# Substitutions in a nanobody designed against YycF

The starting design was a nanobody modelled on a helical surface of the transcriptional regulatory protein YycF from Paracoccus. Residues are numbered sequentially along each chain, not by an antibody scheme.

Target sequence, possibly a single domain: MLDILMIEDEPNIAEAVRFILSREGWQVALHGDGLGGIEAIRGAKPRLVILDVMLPHRSGTEILAELRGDHDPSLAATPVLMLTARGQAGLEMPQADAVLAKPFANNDLRAMVRRMLV

Starting nanobody: QVQLQESGGGLVQPGGSLRLSCAASGRTSSSYIMGWFRQAPGKGREFVASILWSLGVADYTDSVKGRFTISRDNAKNTMYLQMNNLKPEDTATYYCAREDFRNDGDLNENAAHWGQGTQVTVSS

A model of the two together, with the target as the first chain:
Amino acid sequence: MLDILMIEDEPNIAEAVRFILSREGWQVALHGDGLGGIEAIRGAKPRLVILDVMLPHRSGTEILAELRGDHDPSLAATPVLMLTARGQAGLEMPQADAVLAKPFANNDLRAMVRRMLV
Amino acid sequence: QVQLQESGGGLVQPGGSLRLSCAASGRTSSSYIMGWFRQAPGKGREFVASILWSLGVADYTDSVKGRFTISRDNAKNTMYLQMNNLKPEDTATYYCAREDFRNDGDLNENAAHWGQGTQVTVSS
Repeated sequence: MLDILMIEDEPNIAEAVRFILSREGWQVALHGDGLGGIEAIRGAKPRLVILDVMLPHRSGTEILAELRGDHDPSLAATPVLMLTARGQAGLEMPQADAVLAKPFANNDLRAMVRRMLV
Repeated sequence: QVQLQESGGGLVQPGGSLRLSCAASGRTSSSYIMGWFRQAPGKGREFVASILWSLGVADYTDSVKGRFTISRDNAKNTMYLQMNNLKPEDTATYYCAREDFRNDGDLNENAAHWGQGTQVTVSS
């Protein structure tokens, strides 16, 4: 079973996050577009989704809303960590399980993910 | 085959500085992680620092954060570890290691490539 699916369109951010989280031994898969994001979640059934708000074609908040409305209750309840830009720190995301602003420290990301995978 | 050669170890007083180098030779992939591990007598190898070669993103064990800086020089295919404010507990053999980052590669005690090690001794 996949531990983490990250949905992030900037490949450098995605690669850096995978680098940081892989030190913990977690398996991380990447999806690089808002298009196909919900299908990627349904197919992989990850333990945790890391979801950027700003994505091409479909925003992270749109993907999150679709996930929470999924007919499969276990899938709909998948833990989601939203990544936000610095200017969006005050944005409320009531359907997300956690929010982390970019830029973030390596240890803060690892600690957040560890708490969410428990 | 990847070959790793460390240099820069030595004897230094507490509070002192050293810079370790690890030159890589042989075939290279387009994406890899390099890093430093250390081993004190009677202990296992301990992760110290790593760097994602493509981006230069670094990571550190907590006990060295703020004192050690890992860096790389793409032109020389060489990794460095700048070690400042050295403490007696930093005394160890320091090894460089490299792992392919393509699919599920991570840098741990089972890395595919290791150097021979360089001794760092911090003593009065």

Binder residues I33, S50, L52, V57, D59 and F101, drawn from all three CDR loops, gathered around target F19. Polar contacts reached target E15, R18, R23, N106, N107 and R110. All structures and effects on binding described here were computed, and none was measured experimentally.

(1) The first variant changed D to H at position 59 in CDR2. The aspartate lay against target F19 and R23, formed salt bridges with R23 and R110, and hydrogen-bonded to N106. The variant ranked far worse than the starting design, which remained the incumbent. No reliable binding mode emerged, probably because a largely neutral histidine cannot replace a carboxylate between two arginines.

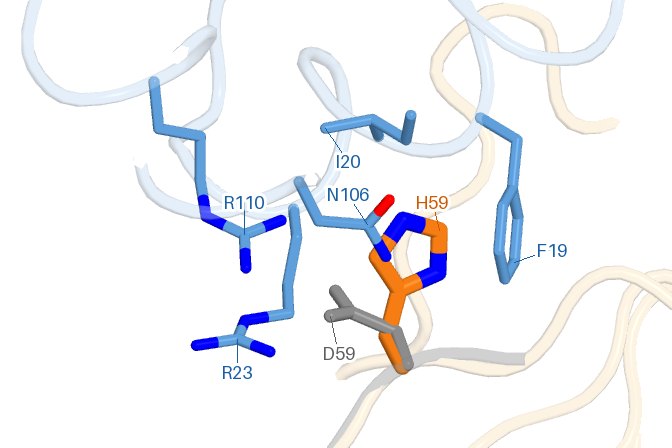
D to H at position 59, overlaid on the earlier pose, with the old side chain gray, the new one orange and target residues including F19, R23 and R110 blue. Only one of the repeated predictions is pictured each time, with dashes for its possible hydrogen bonds; only those that persist from model to model count as bonds in the text.

(2) I to N at position 51 altered a CDR2 residue that only grazed target F19. The result was a far poorer predicted binder that could not be placed with confidence. With so little direct contact, the isoleucine may serve mainly as hydrophobic support for the loop.

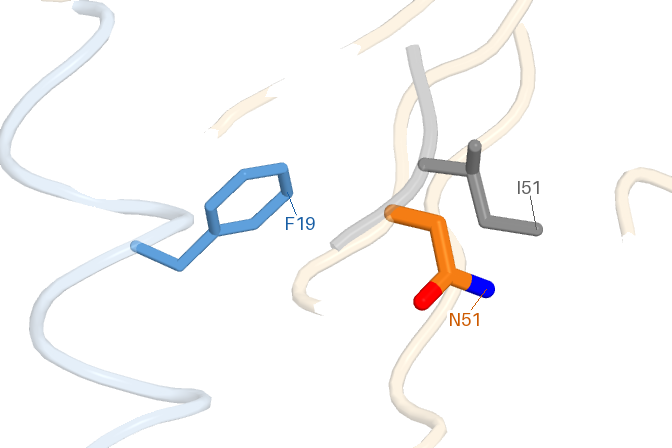
I to N at position 51, with target F19.

(3) N to T at position 108 replaced a CDR3 residue with no persistent target contact. The variant underperformed in silico. Threonine made no lasting contact either, but binder S31 and L55 lost contacts with target E15, and binder D62 lost its hydrogen bond to target N107. An indirect shift in the pose may have been responsible.

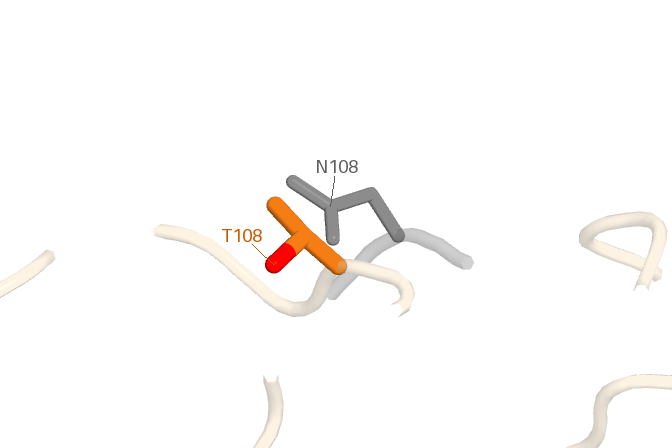
N to T at position 108, with no target residue near enough to draw.

(4) S to K at position 31 replaced a CDR1 serine that hydrogen-bonded to target E15. The substitution was predicted to be neutral and was not kept. Despite its complementary charge, lysine found no stable partner, and hydrogen bonds from binder S54 to target E15 and from binder N103 to target R18 also disappeared. These bonds apparently contributed little.

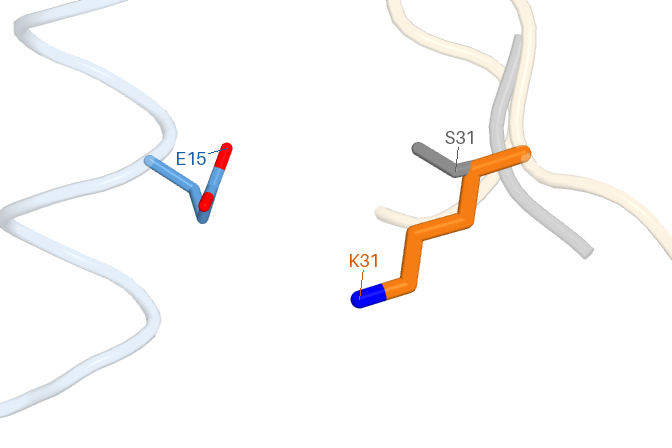
S to K at position 31, with target E15.

(5) In CDR2, L to N at position 55 exchanged a leucine that rested against target N12 and E15. The variant came out far behind in the prediction, with no dependable pose. Although both target residues are polar, the site may need nonpolar packing against their side-chain carbons.

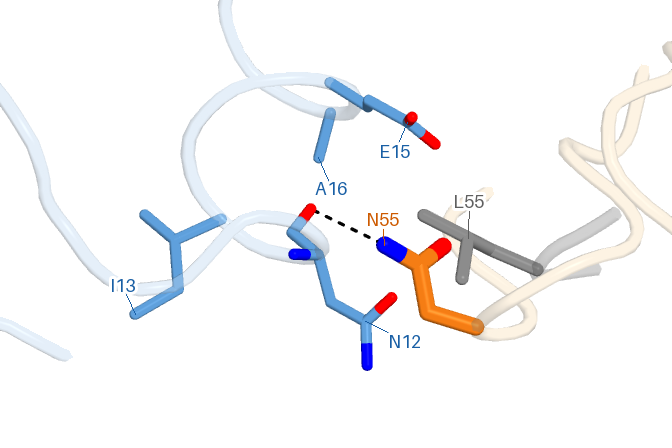
L to N at position 55, with target N12, I13, E15 and A16.

(6) I to L at position 51 again changed the residue at the edge of target F19. This variant ranked level with the incumbent and was not adopted. Leucine kept the glancing contact, while binder D106 ceased to pack against target S22. Together with the asparagine result, this suggested that hydrophobicity mattered more here than exact shape.

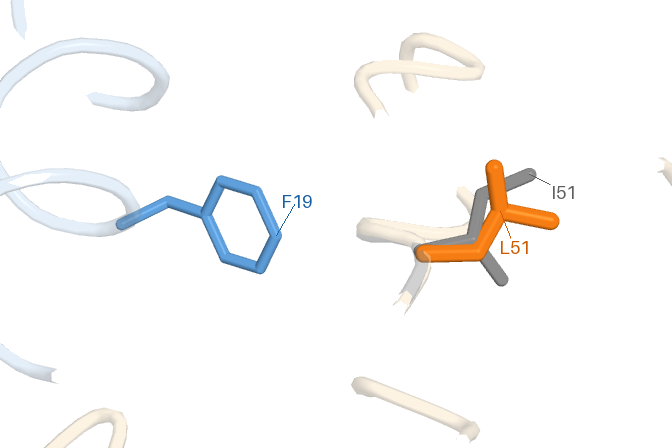
I to L at position 51, with target F19.

(7) I to P at position 33 altered a CDR1 residue packed against target F19. The substitution was predicted to be deleterious. Proline still met F19, but binder S31 lost its hydrogen bond to target E15, and binder F101 lost its packing against target E15 and R18. Proline's constrained backbone may have disturbed the neighbouring residues.

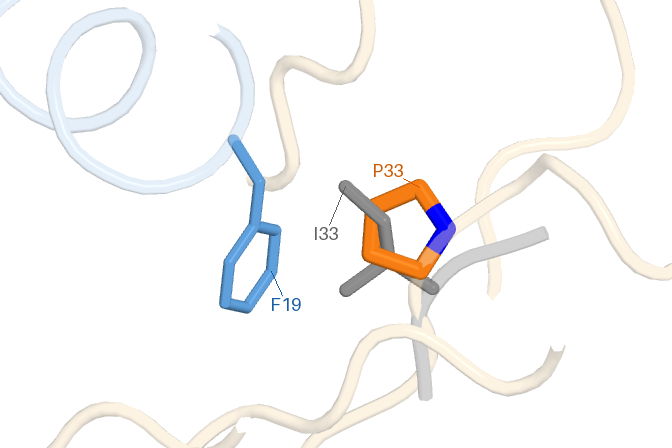
I to P at position 33, with target F19.

(8) V to I at position 57 enlarged a CDR2 side chain that leaned on target F19. The prediction was essentially unchanged, and valine was retained. Isoleucine reached target A16 as well as F19, while the backbone hydrogen bond from binder N103 to target R18 was lost. One extra carbon seemed to fit without net benefit.

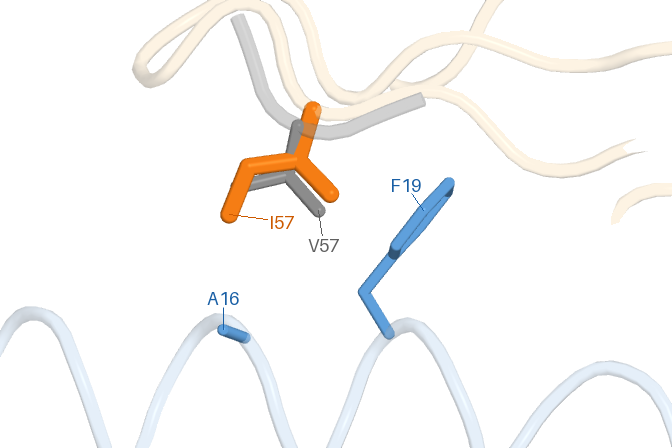
V to I at position 57, with target A16 and F19.

(9) D to W at position 59 put an indole in place of the carboxylate bridging target R23 and R110. The variant underperformed severely in silico and had no credible pose. As with histidine, loss of the negative charge was a likely cause, although both rings also added bulk.

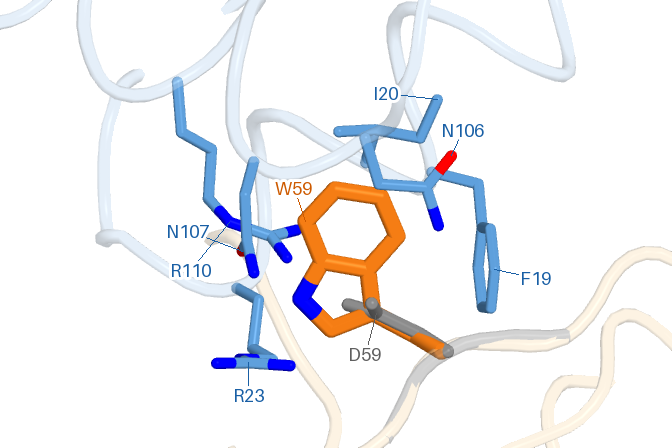
D to W at position 59, overlaid on the earlier pose, with target F19, R23, N106 and R110.

(10) L to Y at position 52 replaced a CDR2 leucine nestled against target E15 and F19. The variant ranked far worse, and its placement was uncertain. The longer, rigid tyrosine probably did not fit the space that leucine filled.

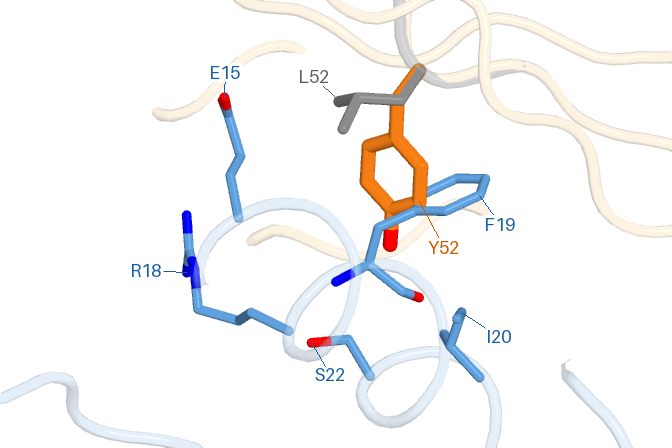
L to Y at position 52, overlaid on the earlier pose, with target E15, R18 and F19.

(11) N to R at position 103 changed a CDR3 residue whose backbone hydrogen-bonded to target R18. The variant was a better predicted binder and became the incumbent. Arginine made no sustained target contact. Binder S31 and L55 also lost contacts with target E15, as did binder D62 with target N107. The contacts did not explain the gain, since those three losses also occurred in variant 3.

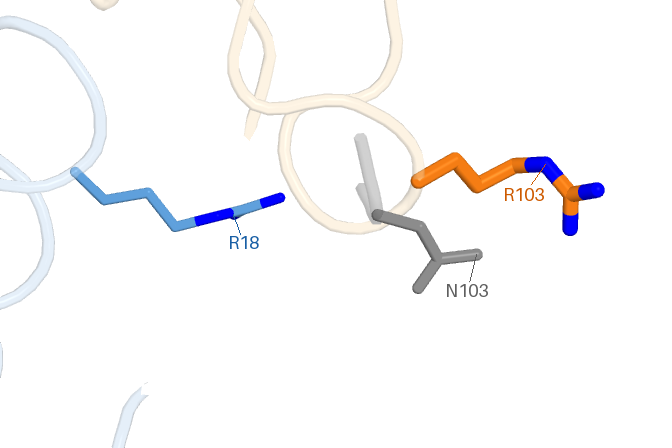
N to R at position 103, with target R18.

(12) With binder R103 in place, V to W at position 57 replaced the valine lying against target F19. The substitution was predicted to be strongly deleterious, leaving no well-defined complex. A site that had accepted isoleucine presumably lacked room for tryptophan.

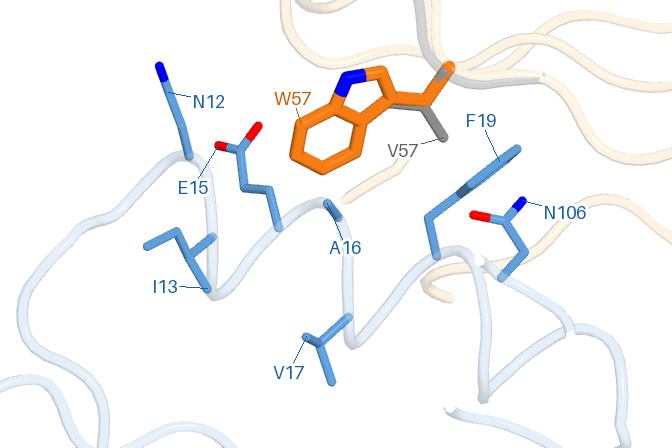
V to W at position 57, overlaid on the earlier pose, with target E15, A16 and F19.

(13) G to V at position 105 added a side chain where CDR3 brushed target R18, F19 and S22. The variant fell far behind the incumbent in the prediction and could not be positioned reliably. Valine may have crowded the target helix or prevented a backbone turn available to glycine.

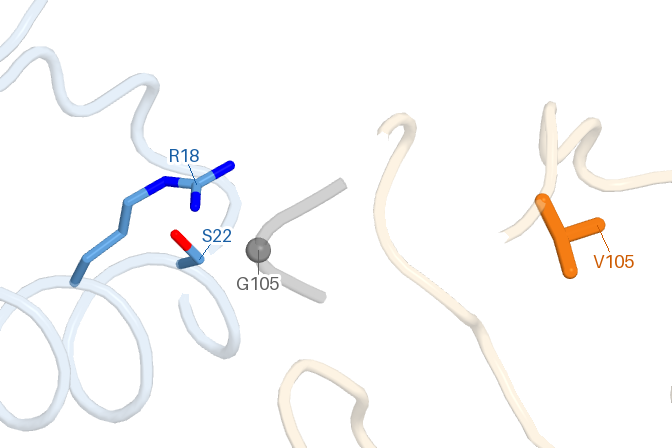
G to V at position 105, overlaid on the earlier pose, with target R18 and S22.

(14) R to S at position 102 shortened a CDR3 residue that, in the incumbent, only skimmed target R18. The variant ranked about the same and was not carried forward. Serine kept the marginal contact, suggesting that neither length nor positive charge was essential here.

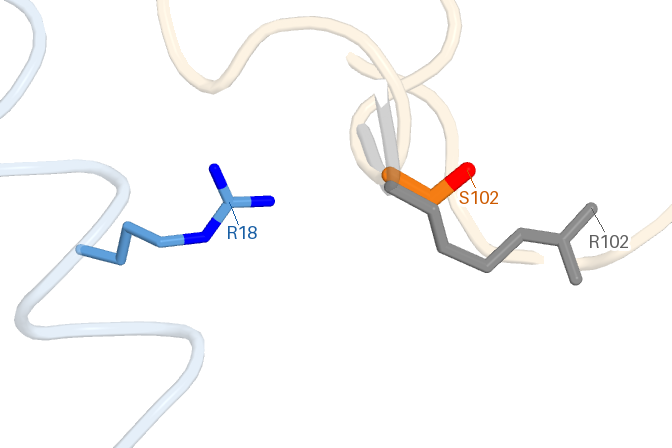
R to S at position 102, with target R18.

(15) D to G at position 104 removed an acidic CDR3 side chain from a residue in faint contact with target R18. The predicted effect was neutral, so the incumbent stood. Glycine touched R18 just as lightly, consistent with the aspartate contributing little to the interface.

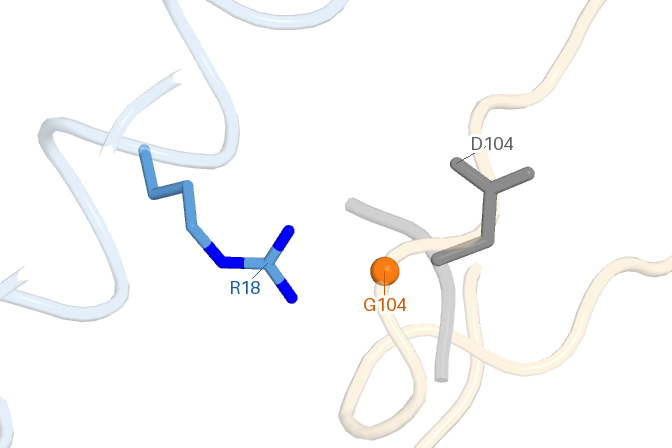
D to G at position 104, with target R18.

(16) D to G at position 106 replaced a CDR3 aspartate that, in the incumbent, packed against target S22 and R23 and formed a salt bridge with R23. The variant came out ahead in the prediction and became the incumbent. Glycine kept only slight contact with S22, while binder D62 regained its hydrogen bond to target N107. A freer loop may have seated better, and the lost bridge may have been dispensable because binder D59 also paired with target R23.

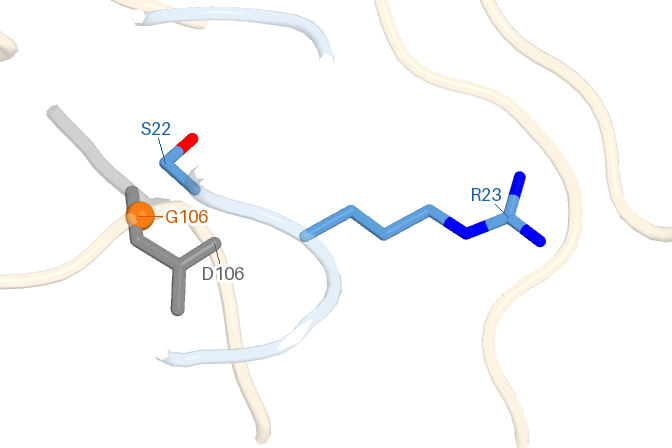
D to G at position 106, with target S22 and R23.

(17) In the binder carrying R103 and G106, S to W at position 50 replaced a small CDR2 residue set against target F19. This gave a much poorer predicted binder with no convincing pose. The indole probably competed for the space occupied by the target's ring.

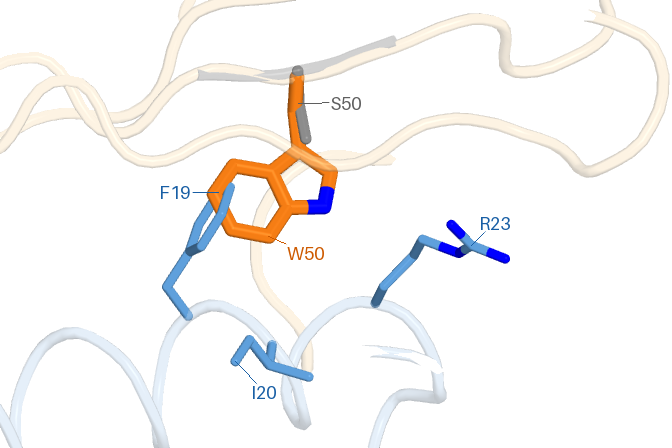
S to W at position 50, overlaid on the earlier pose, with target F19, I20 and R23.

(18) D to G at position 104 was tested again, with the aspartate now lacking any consistent target contact. The variant outperformed the incumbent in silico and replaced it. Glycine lightly touched target R18 and S22, and binder S54 lost its hydrogen bond to target E15, changes that hardly explained the gain. Only binder G106 distinguished this sequence from variant 15, so the two glycines may together have allowed a more favorable loop shape.

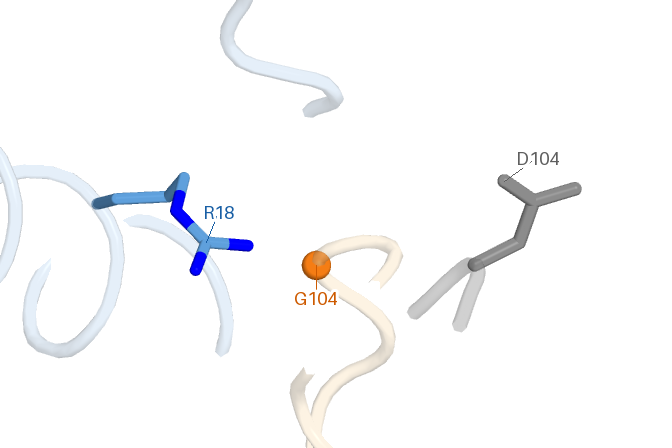
D to G at position 104, with the previous binder overlaid on the new pose beside target R18.

The best design combined N to R at position 103 with D to G at positions 104 and 106. It ranked far better than the starting design, and its interface was predicted with confidence.

Final nanobody: QVQLQESGGGLVQPGGSLRLSCAASGRTSSSYIMGWFRQAPGKGREFVASILWSLGVADYTDSVKGRFTISRDNAKNTMYLQMNNLKPEDTATYYCAREDFRRGGGLNENAAHWGQGTQVTVSS

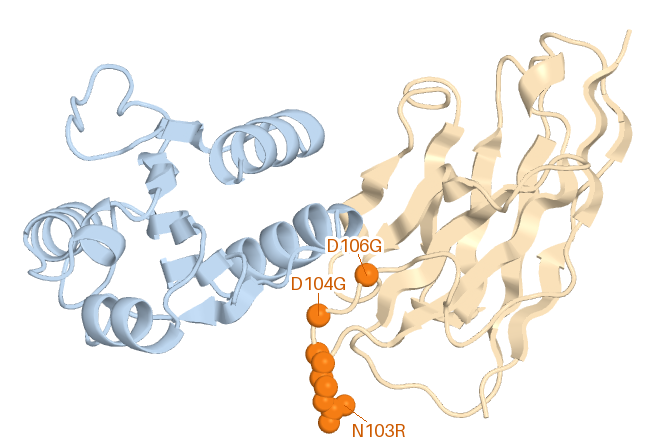
The whole final complex, with the target pale blue, the binder pale orange and the substituted residues as orange spheres.

Overall, the predictions favored a close-fitting pocket around target F19, built from binder I33, S50, L52, V57, D59 and F101. They preferred a small residue at position 50, leucine at 52, valine or isoleucine at 57, and aliphatic side chains at 51 and 55. Aspartate at 59 supplied the charge that paired with target R23 and R110. Binder F47 and Y60 also engaged target R23, and binder A58 and D62 reached target N106 and N107, but these positions, like F101, were never varied.

In CDR3, the predictions favored arginine at 103 and glycine from 104 to 106, with the benefit at 104 appearing only once 106 was glycine. These gains added little direct contact and may have reflected loop conformation or charge. The predictions disfavored large aromatic residues at 50, 52 and 57, asparagine at 51 and 55, histidine or tryptophan at 59, proline at 33, valine at 105 and threonine at 108.